Scientist: The starting design is a 121-residue nanobody against 2-amino-4-hydroxy-6-hydroxymethyldihydropteridine pyrophosphokinase from Prevotellaceae.

The target is: MKVHEVIISLASNENQEANMAKAREQLTQLMVEVHFTSAIWTEPVNTSRKEPYLNQLCKGTTTFGEGLLCEVLKETEKRLGRTRNEDGIVAIDLDLLQYDDQRHHLRDWSRDYVKNLLNEL

The nanobody is: EVQLLESGGGEVQPGGSLRLSCAASGFSMYYIPMHWYRQAPGKQREWVSTIGHEGAASYASSVKGRFTISRDNAKNTLYLQMSSLRAEDTAVYYCAKKTASGARGEVEFYWGQGTLVTVKP

This is the structural model for those sequences.
Amino acid sequence: MKVHEVIISLASNENQEANMAKAREQLTQLMVEVHFTSAIWTEPVNTSRKEPYLNQLCKGTTTFGEGLLCEVLKETEKRLGRTRNEDGIVAIDLDLLQYDDQRHHLRDWSRDYVKNLLNEL
Amino acid sequence: EVQLLESGGGEVQPGGSLRLSCAASGFSMYYIPMHWYRQAPGKQREWVSTIGHEGAASYASSVKGRFTISRDNAKNTLYLQMSSLRAEDTAVYYCAKKTASGARGEVEFYWGQGTLVTVKP
Repeated sequence: MKVHEVIISLASNENQEANMAKAREQLTQLMVEVHFTSAIWTEPVNTSRKEPYLNQLCKGTTTFGEGLLCEVLKETEKRLGRTRNEDGIVAIDLDLLQYDDQRHHLRDWSRDYVKNLLNEL
Repeated sequence: EVQLLESGGGEVQPGGSLRLSCAASGFSMYYIPMHWYRQAPGKQREWVSTIGHEGAASYASSVKGRFTISRDNAKNTLYLQMSSLRAEDTAVYYCAKKTASGARGEVEFYWGQGTLVTVKP
């Protein structure tokens, strides 16, 4: 069975603990192996919404090809209530940061909270 | 409500065959790696096989070549075809998926109730 190593970022600024718990459940059932970091609060940047974000990283293994994984993550976001709402509401974001040796969202890798959470993996 | 219901166990002679089924409800197994575990009397539960969403499978060395895991996503059902059964295969067989619990997303298994396989001496 061929598996791929992945790092996924989880973030929410609405019903954050409940939505994060739902996201952890969905990711856990999708992965062959899975581990989560602690969850940490950050303040919003460049948005009118004042609610803080709850953030977490997931390291795991998957049998999905990268393209299908991204599609499944987007469908999972929608199932968990993410909308194209202009008011900045993020029920959940699930971002693929790394797939095997390929990094994505390169600006996120330099953020302090991401660096700190990566050390927990 | 998530449920996993195993069936197909029974008594069989050495060298015989059985096919186990696991009907899933309360969730779609379509993208989810599914697992078989077994527990012999007086022993710890042990991994038997895992199947990914596209049907790629892995097996414990003790069953490789004799057992075949499969899935029918349209029926939301997992299977284990067992051949060349031996006395040491006597165990309760469990269907399983991963789940997350607690505020930290600790990984656990959700287990079915199990089905007993007895291989006569």

How does it sit?

Colleague: Every structure here, and every gain, loss or neutral effect, is computed rather than measured. Numbering runs sequentially along each chain, without an antibody scheme.

All three binding loops take part. In CDR1, Y31, I32 and P33 cover the target's Q29 to V32 stretch, along with F64 and V72. In CDR2, H53 meets target T63 and F64, while T50, A56 and S58 gather around target M1. In CDR3, K97 and K98 form salt bridges with target E25 and E33, respectively. This is our working design until a mutant improves on it.

Scientist: Does A57M, in CDR2, reduce how well the binder holds onto the target?

Colleague: Yes, the predicted hold is reduced. Binder A57 only grazes target M1, and with methionine there is no reliable bound arrangement. The longer side chain may lack room.

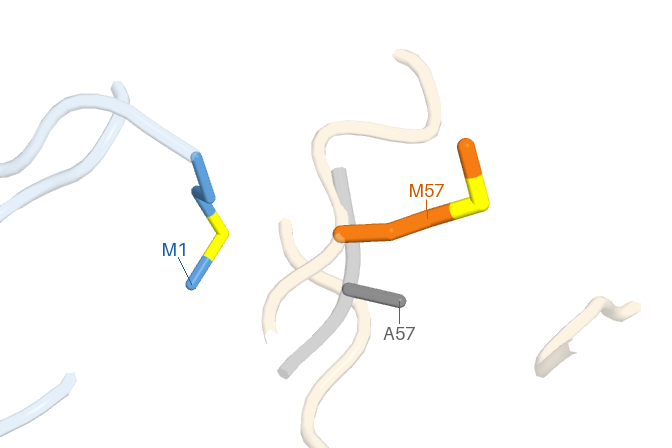
The A57M swap beside target M1, with the old side chain gray, the new one orange and the target's residues blue. Dashes in these pictures mark polar contacts in a single prediction; the discussion ignores those that don't recur across predictions.

Scientist: Does the H53F mutant still hold on as well as the working design?

Colleague: No, it is predicted to hold less well. Binder H53 hydrogen-bonds to target T63 and rests against F64. Phenylalanine keeps a ring but cannot make that bond, which may matter in this version of the binder. The mutant's placement is uncertain.

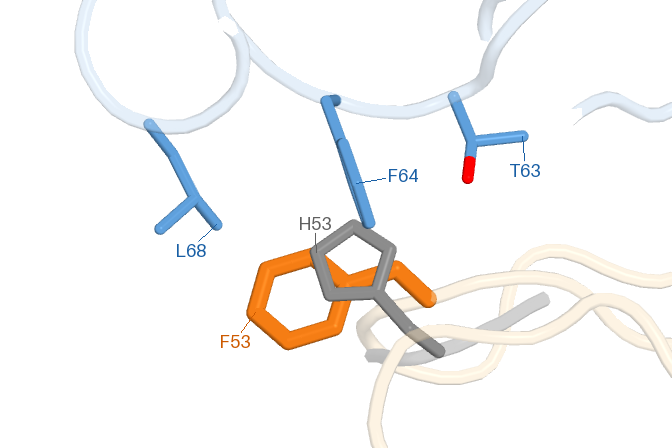
H53F with target T63, F64 and L68.

Scientist: Should G105A, in CDR3, be considered a gain-of-binding swap?

Colleague: No, it loses predicted binding. Binder G105 lightly brushes target R24 and F36, and the alanine mutant has no dependable pose. Perhaps the loop needs glycine's small size or backbone freedom.

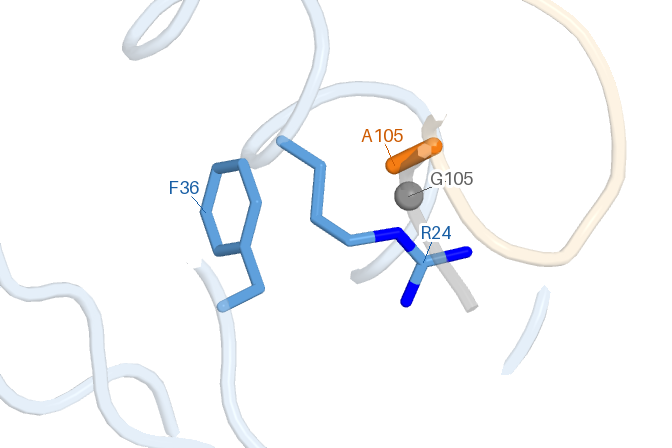
G105A with target R24 and F36.

Scientist: Does H53Y weaken the hold?

Colleague: Yes, the computed hold is weaker. Tyrosine can hydrogen-bond, but its hydroxyl lies farther out than histidine's nitrogens, so it may not reproduce the link to target T63. The complex is too uncertain to confirm that.

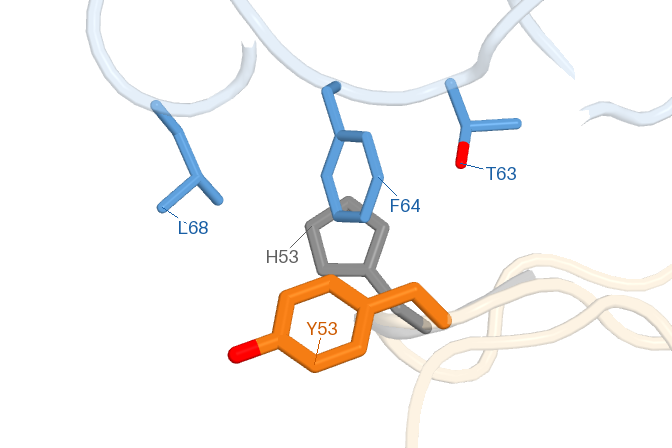
H53Y with target T63, F64 and L68.

Scientist: With I32Y in CDR1, does the binder hold on as well as before?

Colleague: No, it is expected to hold less well. Binder I32 lies against Q29 on a target helix. A broad aromatic ring may fit poorly there, though the tyrosine's contacts cannot be assigned.

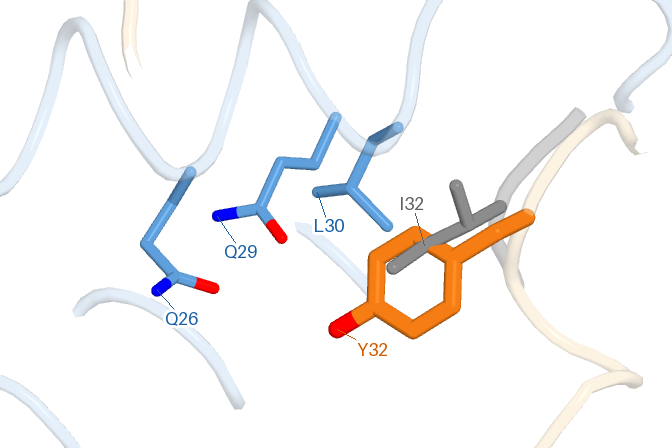
I32Y with target Q26, Q29 and L30.

Scientist: Does T99V, in CDR3, count as a gain in binding?

Colleague: No, modelled binding falls, and no clear pose emerges. Binder T99 hydrogen-bonds to target E25. Valine has nearly the same shape but puts a methyl in place of the hydroxyl, which suggests that the polar group is what matters beside this glutamate.

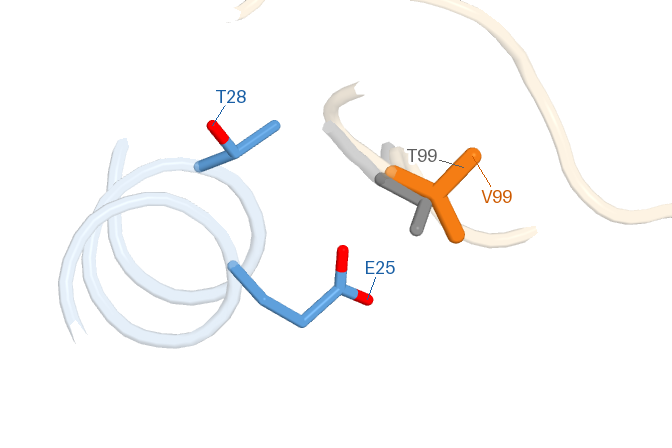
T99V with target E25 and T28.

Scientist: Does P33F, in CDR1, loosen the binder's grip?

Colleague: No, the predicted grip is about the same, so the working design keeps proline. Both residues nestle against target L30, M31 and V32. Phenylalanine, which has the backbone NH that proline lacks, adds a backbone-to-backbone hydrogen bond with target Q29. However, binder K98 loses its salt bridge to target E33, and binder V107 leaves target V34. These effects may cancel.

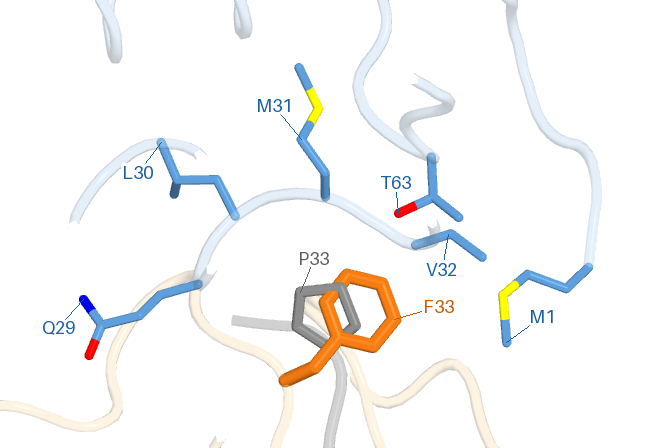
P33F with target M1, Q29, L30, M31, V32 and T63.

Scientist: Does the A56K mutant hold on as well as the working design?

Colleague: No, its computed hold is poorer. A56 in CDR2 offers a small nonpolar surface to target M1. Lysine is long and charged, plausibly a poor partner for methionine, but there is no trustworthy pose to inspect.

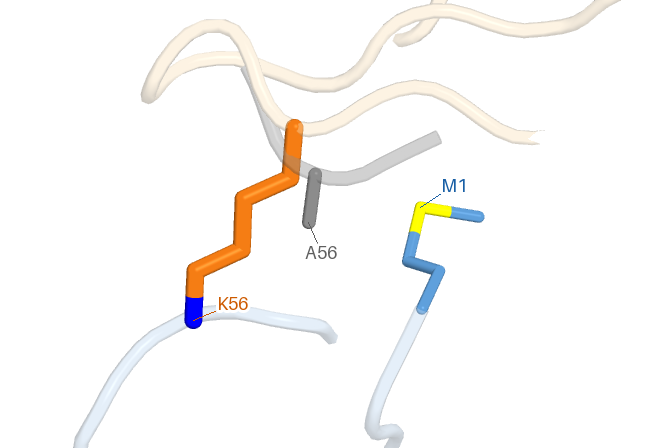
A56K with target M1.

Scientist: Should S58L be considered a gain-of-binding mutant?

Colleague: No, it is predicted to lose binding. S58 in CDR2 also lies against target M1. Leucine suits methionine chemically, so its bulk may be the difficulty, although where this mutant sits is unresolved.

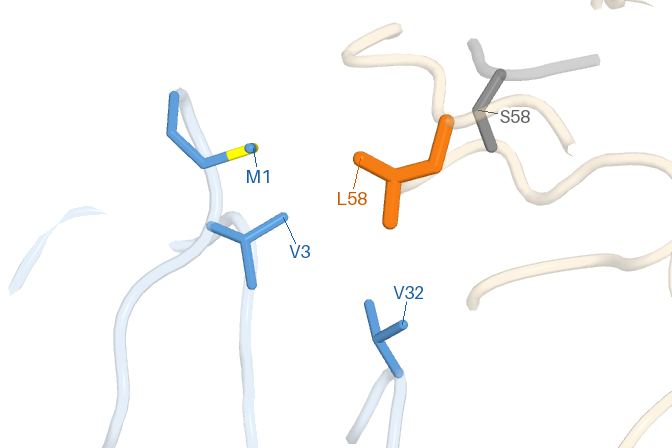
S58L with target M1, V3 and V32.

Scientist: Does G105E reduce the hold?

Colleague: Yes, the predicted hold is greatly reduced, with no convincing bound structure. Glutamate might seem a partner for target R24, which the glycine skims. Yet both alanine and glutamate do worse, pointing to tight space or a backbone shape that favors glycine.

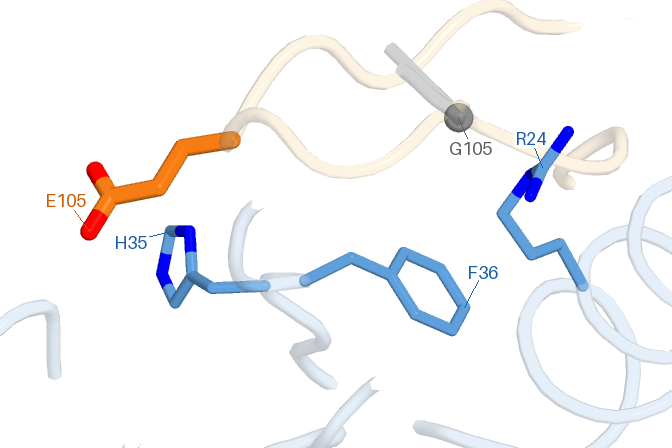
G105E laid onto the earlier design's pose, with target R24, H35 and F36.

Scientist: Does the E54D mutant still hold onto the target as well as before?

Colleague: Yes, and it is predicted to hold better. E54 in CDR2 has no consistent target contact, while aspartate just reaches target T63. It keeps the charge on a side chain one carbon shorter, which may fit more easily, but so faint a contact hardly explains the gain. The working design now carries E54D.

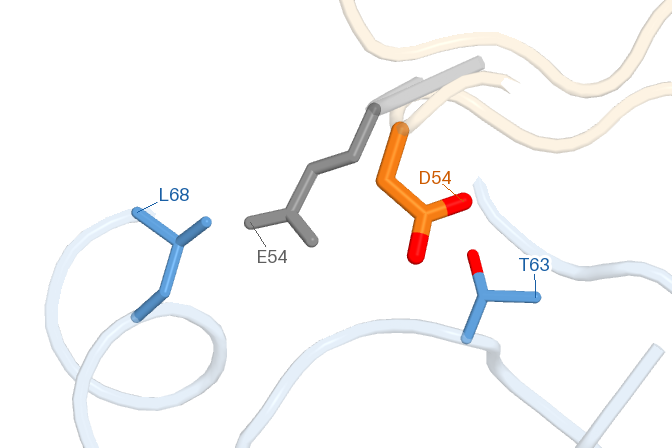
E54D with target T63 and L68.

Scientist: Is G52A a gain-of-binding swap on that background?

Colleague: Yes, the computed gain is large. G52 in CDR2 only brushes target M1 and T63, whereas alanine settles against T63, although binder A56 loses its packing with target M1. The methyl may fill a small gap, and alanine may also steady the loop. G52A joins the working design.

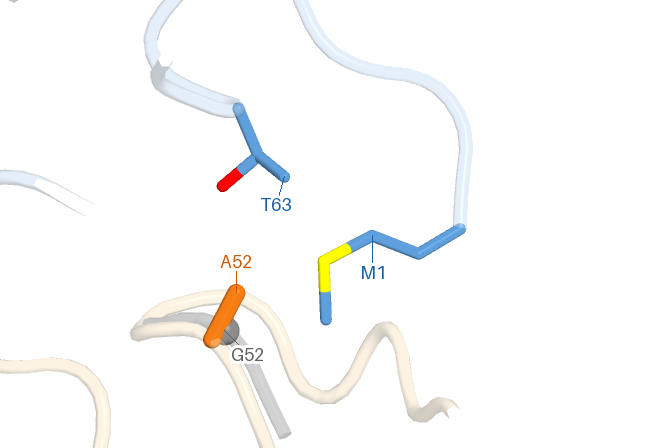
G52A with target M1 and T63.

Scientist: Does P33V reduce how well that design holds on?

Colleague: No, the predicted hold becomes firmer. Here binder P33 contacts target L30 and V32. Valine lies against target M31 and V32 and adds a backbone-to-backbone hydrogen bond with Q29, while binder A100 loses contact with target T28. Phenylalanine makes that bond too, but valine does so without costing binder K98 its salt bridge. That may explain the difference, though the backgrounds also differ. P33V is carried forward.

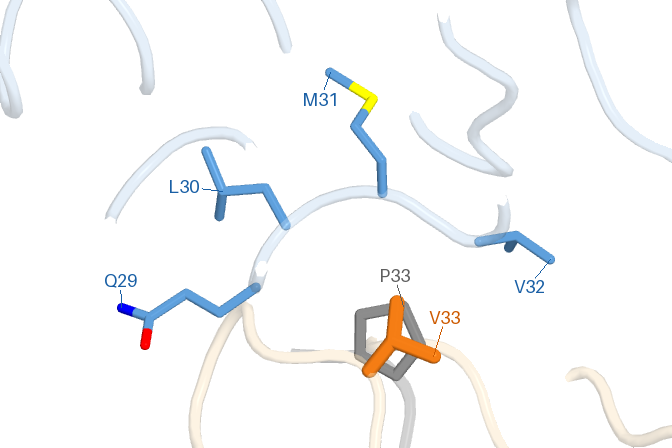
P33V with target Q29, L30, M31 and V32.

Scientist: If H53F goes into this working design, does it hold on as well as before?

Colleague: Yes, about as well in the prediction, and histidine stays. Phenylalanine gives up the hydrogen bond and packing with target T63, keeps F64 and picks up L68. The same swap hurts the starting design, so perhaps binder A52 and D54 now support the contact with target T63 enough to permit the trade.

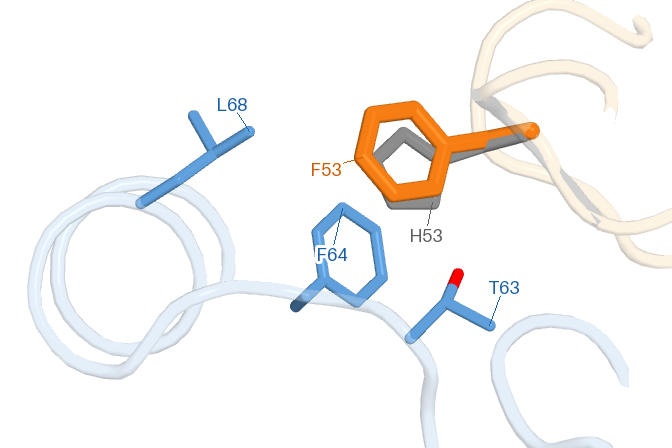
H53F with target T63, F64 and L68.

Scientist: Should Y31F, in CDR1, be counted as a gain?

Colleague: No, its modelled effect is neutral, so tyrosine remains. Binder Y31 leans on target F64, L68 and V72, and phenylalanine retains F64 and V72. The ring seems to matter more than the hydroxyl on this hydrophobic patch.

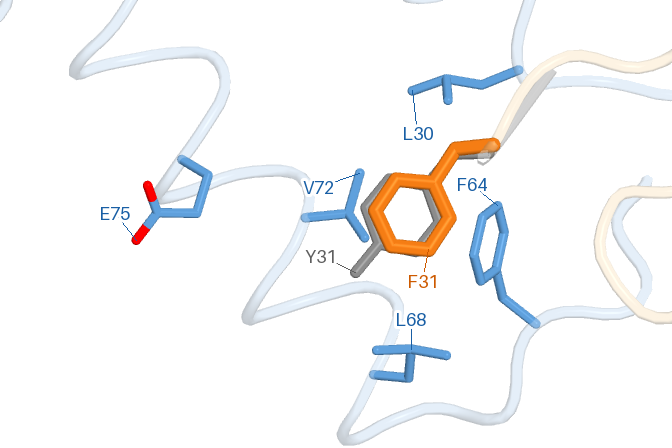
Y31F with target L30, F64, L68, V72 and E75.

Scientist: Does I32L weaken the hold?

Colleague: No, the predicted hold is essentially unaffected, and isoleucine is kept. Both isomers rest against target Q29, and in the mutant binder K97 also gains packing there, without evident benefit. This position appears to accept a change in branching more readily than tyrosine's ring.

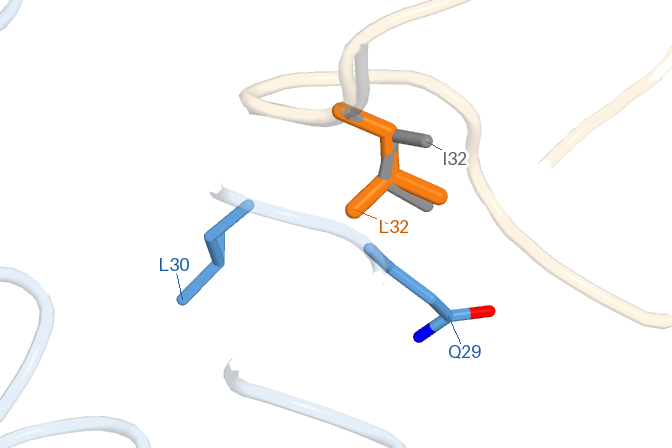
I32L with target Q29 and L30.

Scientist: Which design comes out best overall?

Colleague: The one combining P33V, G52A and E54D. Its predicted binding is far better than the starting design's, and its interface is modelled with confidence.

Its sequence is: EVQLLESGGGEVQPGGSLRLSCAASGFSMYYIVMHWYRQAPGKQREWVSTIAHDGAASYASSVKGRFTISRDNAKNTLYLQMSSLRAEDTAVYYCAKKTASGARGEVEFYWGQGTLVTVKP

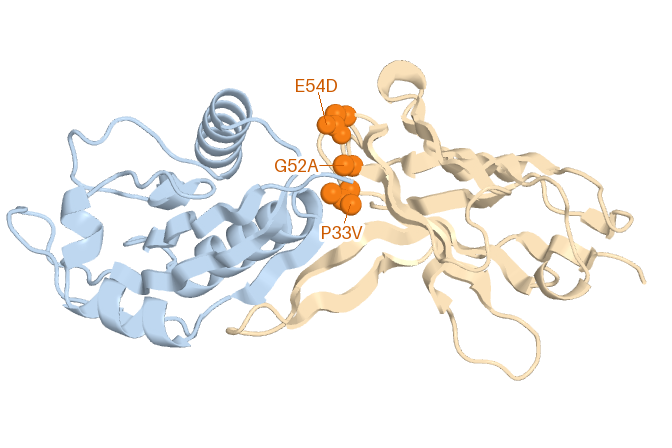
The whole final complex, with the target pale blue, the binder pale orange and the side chains changed by P33V, G52A and E54D as orange spheres.

Scientist: What does this target want from a binder?

Colleague: In CDR1, the predictions favor an aromatic ring at 31 for the patch around target F64 and V72, and isoleucine or leucine at 32 against target Q29. At binder position 33 they favor valine, which combines compact packing with a backbone bond to target Q29.

In CDR2, they favor a close fit around target T63. Alanine at 52 gives the largest single gain, and in the final complex both H53 and D54 of the binder hydrogen-bond to that threonine. Small residues suit binder positions 56 and 58, both of which rest on target M1 in that complex.

In CDR3, they favor keeping the polar contacts: K97 and T99 with target E25, and K98 with target E33 and the V32 backbone. The case for the lysines rests on contacts alone, since neither is swapped. Farther along, the loop's backbone bonds to target R24, E25 and Q56, binder R104 lies against target T37 and S38, and glycine is preferred at 105.

The predictions disfavor lysine at binder position 56, methionine at 57, leucine at 58, tyrosine at 32, valine at 99, and alanine or especially glutamate at 105, all judged on the starting design. Tyrosine and phenylalanine at 53 also hurt there, though phenylalanine is tolerated once the three retained swaps are present. Overall, they favor small adjustments of fit that preserve the polar contacts over added bulk.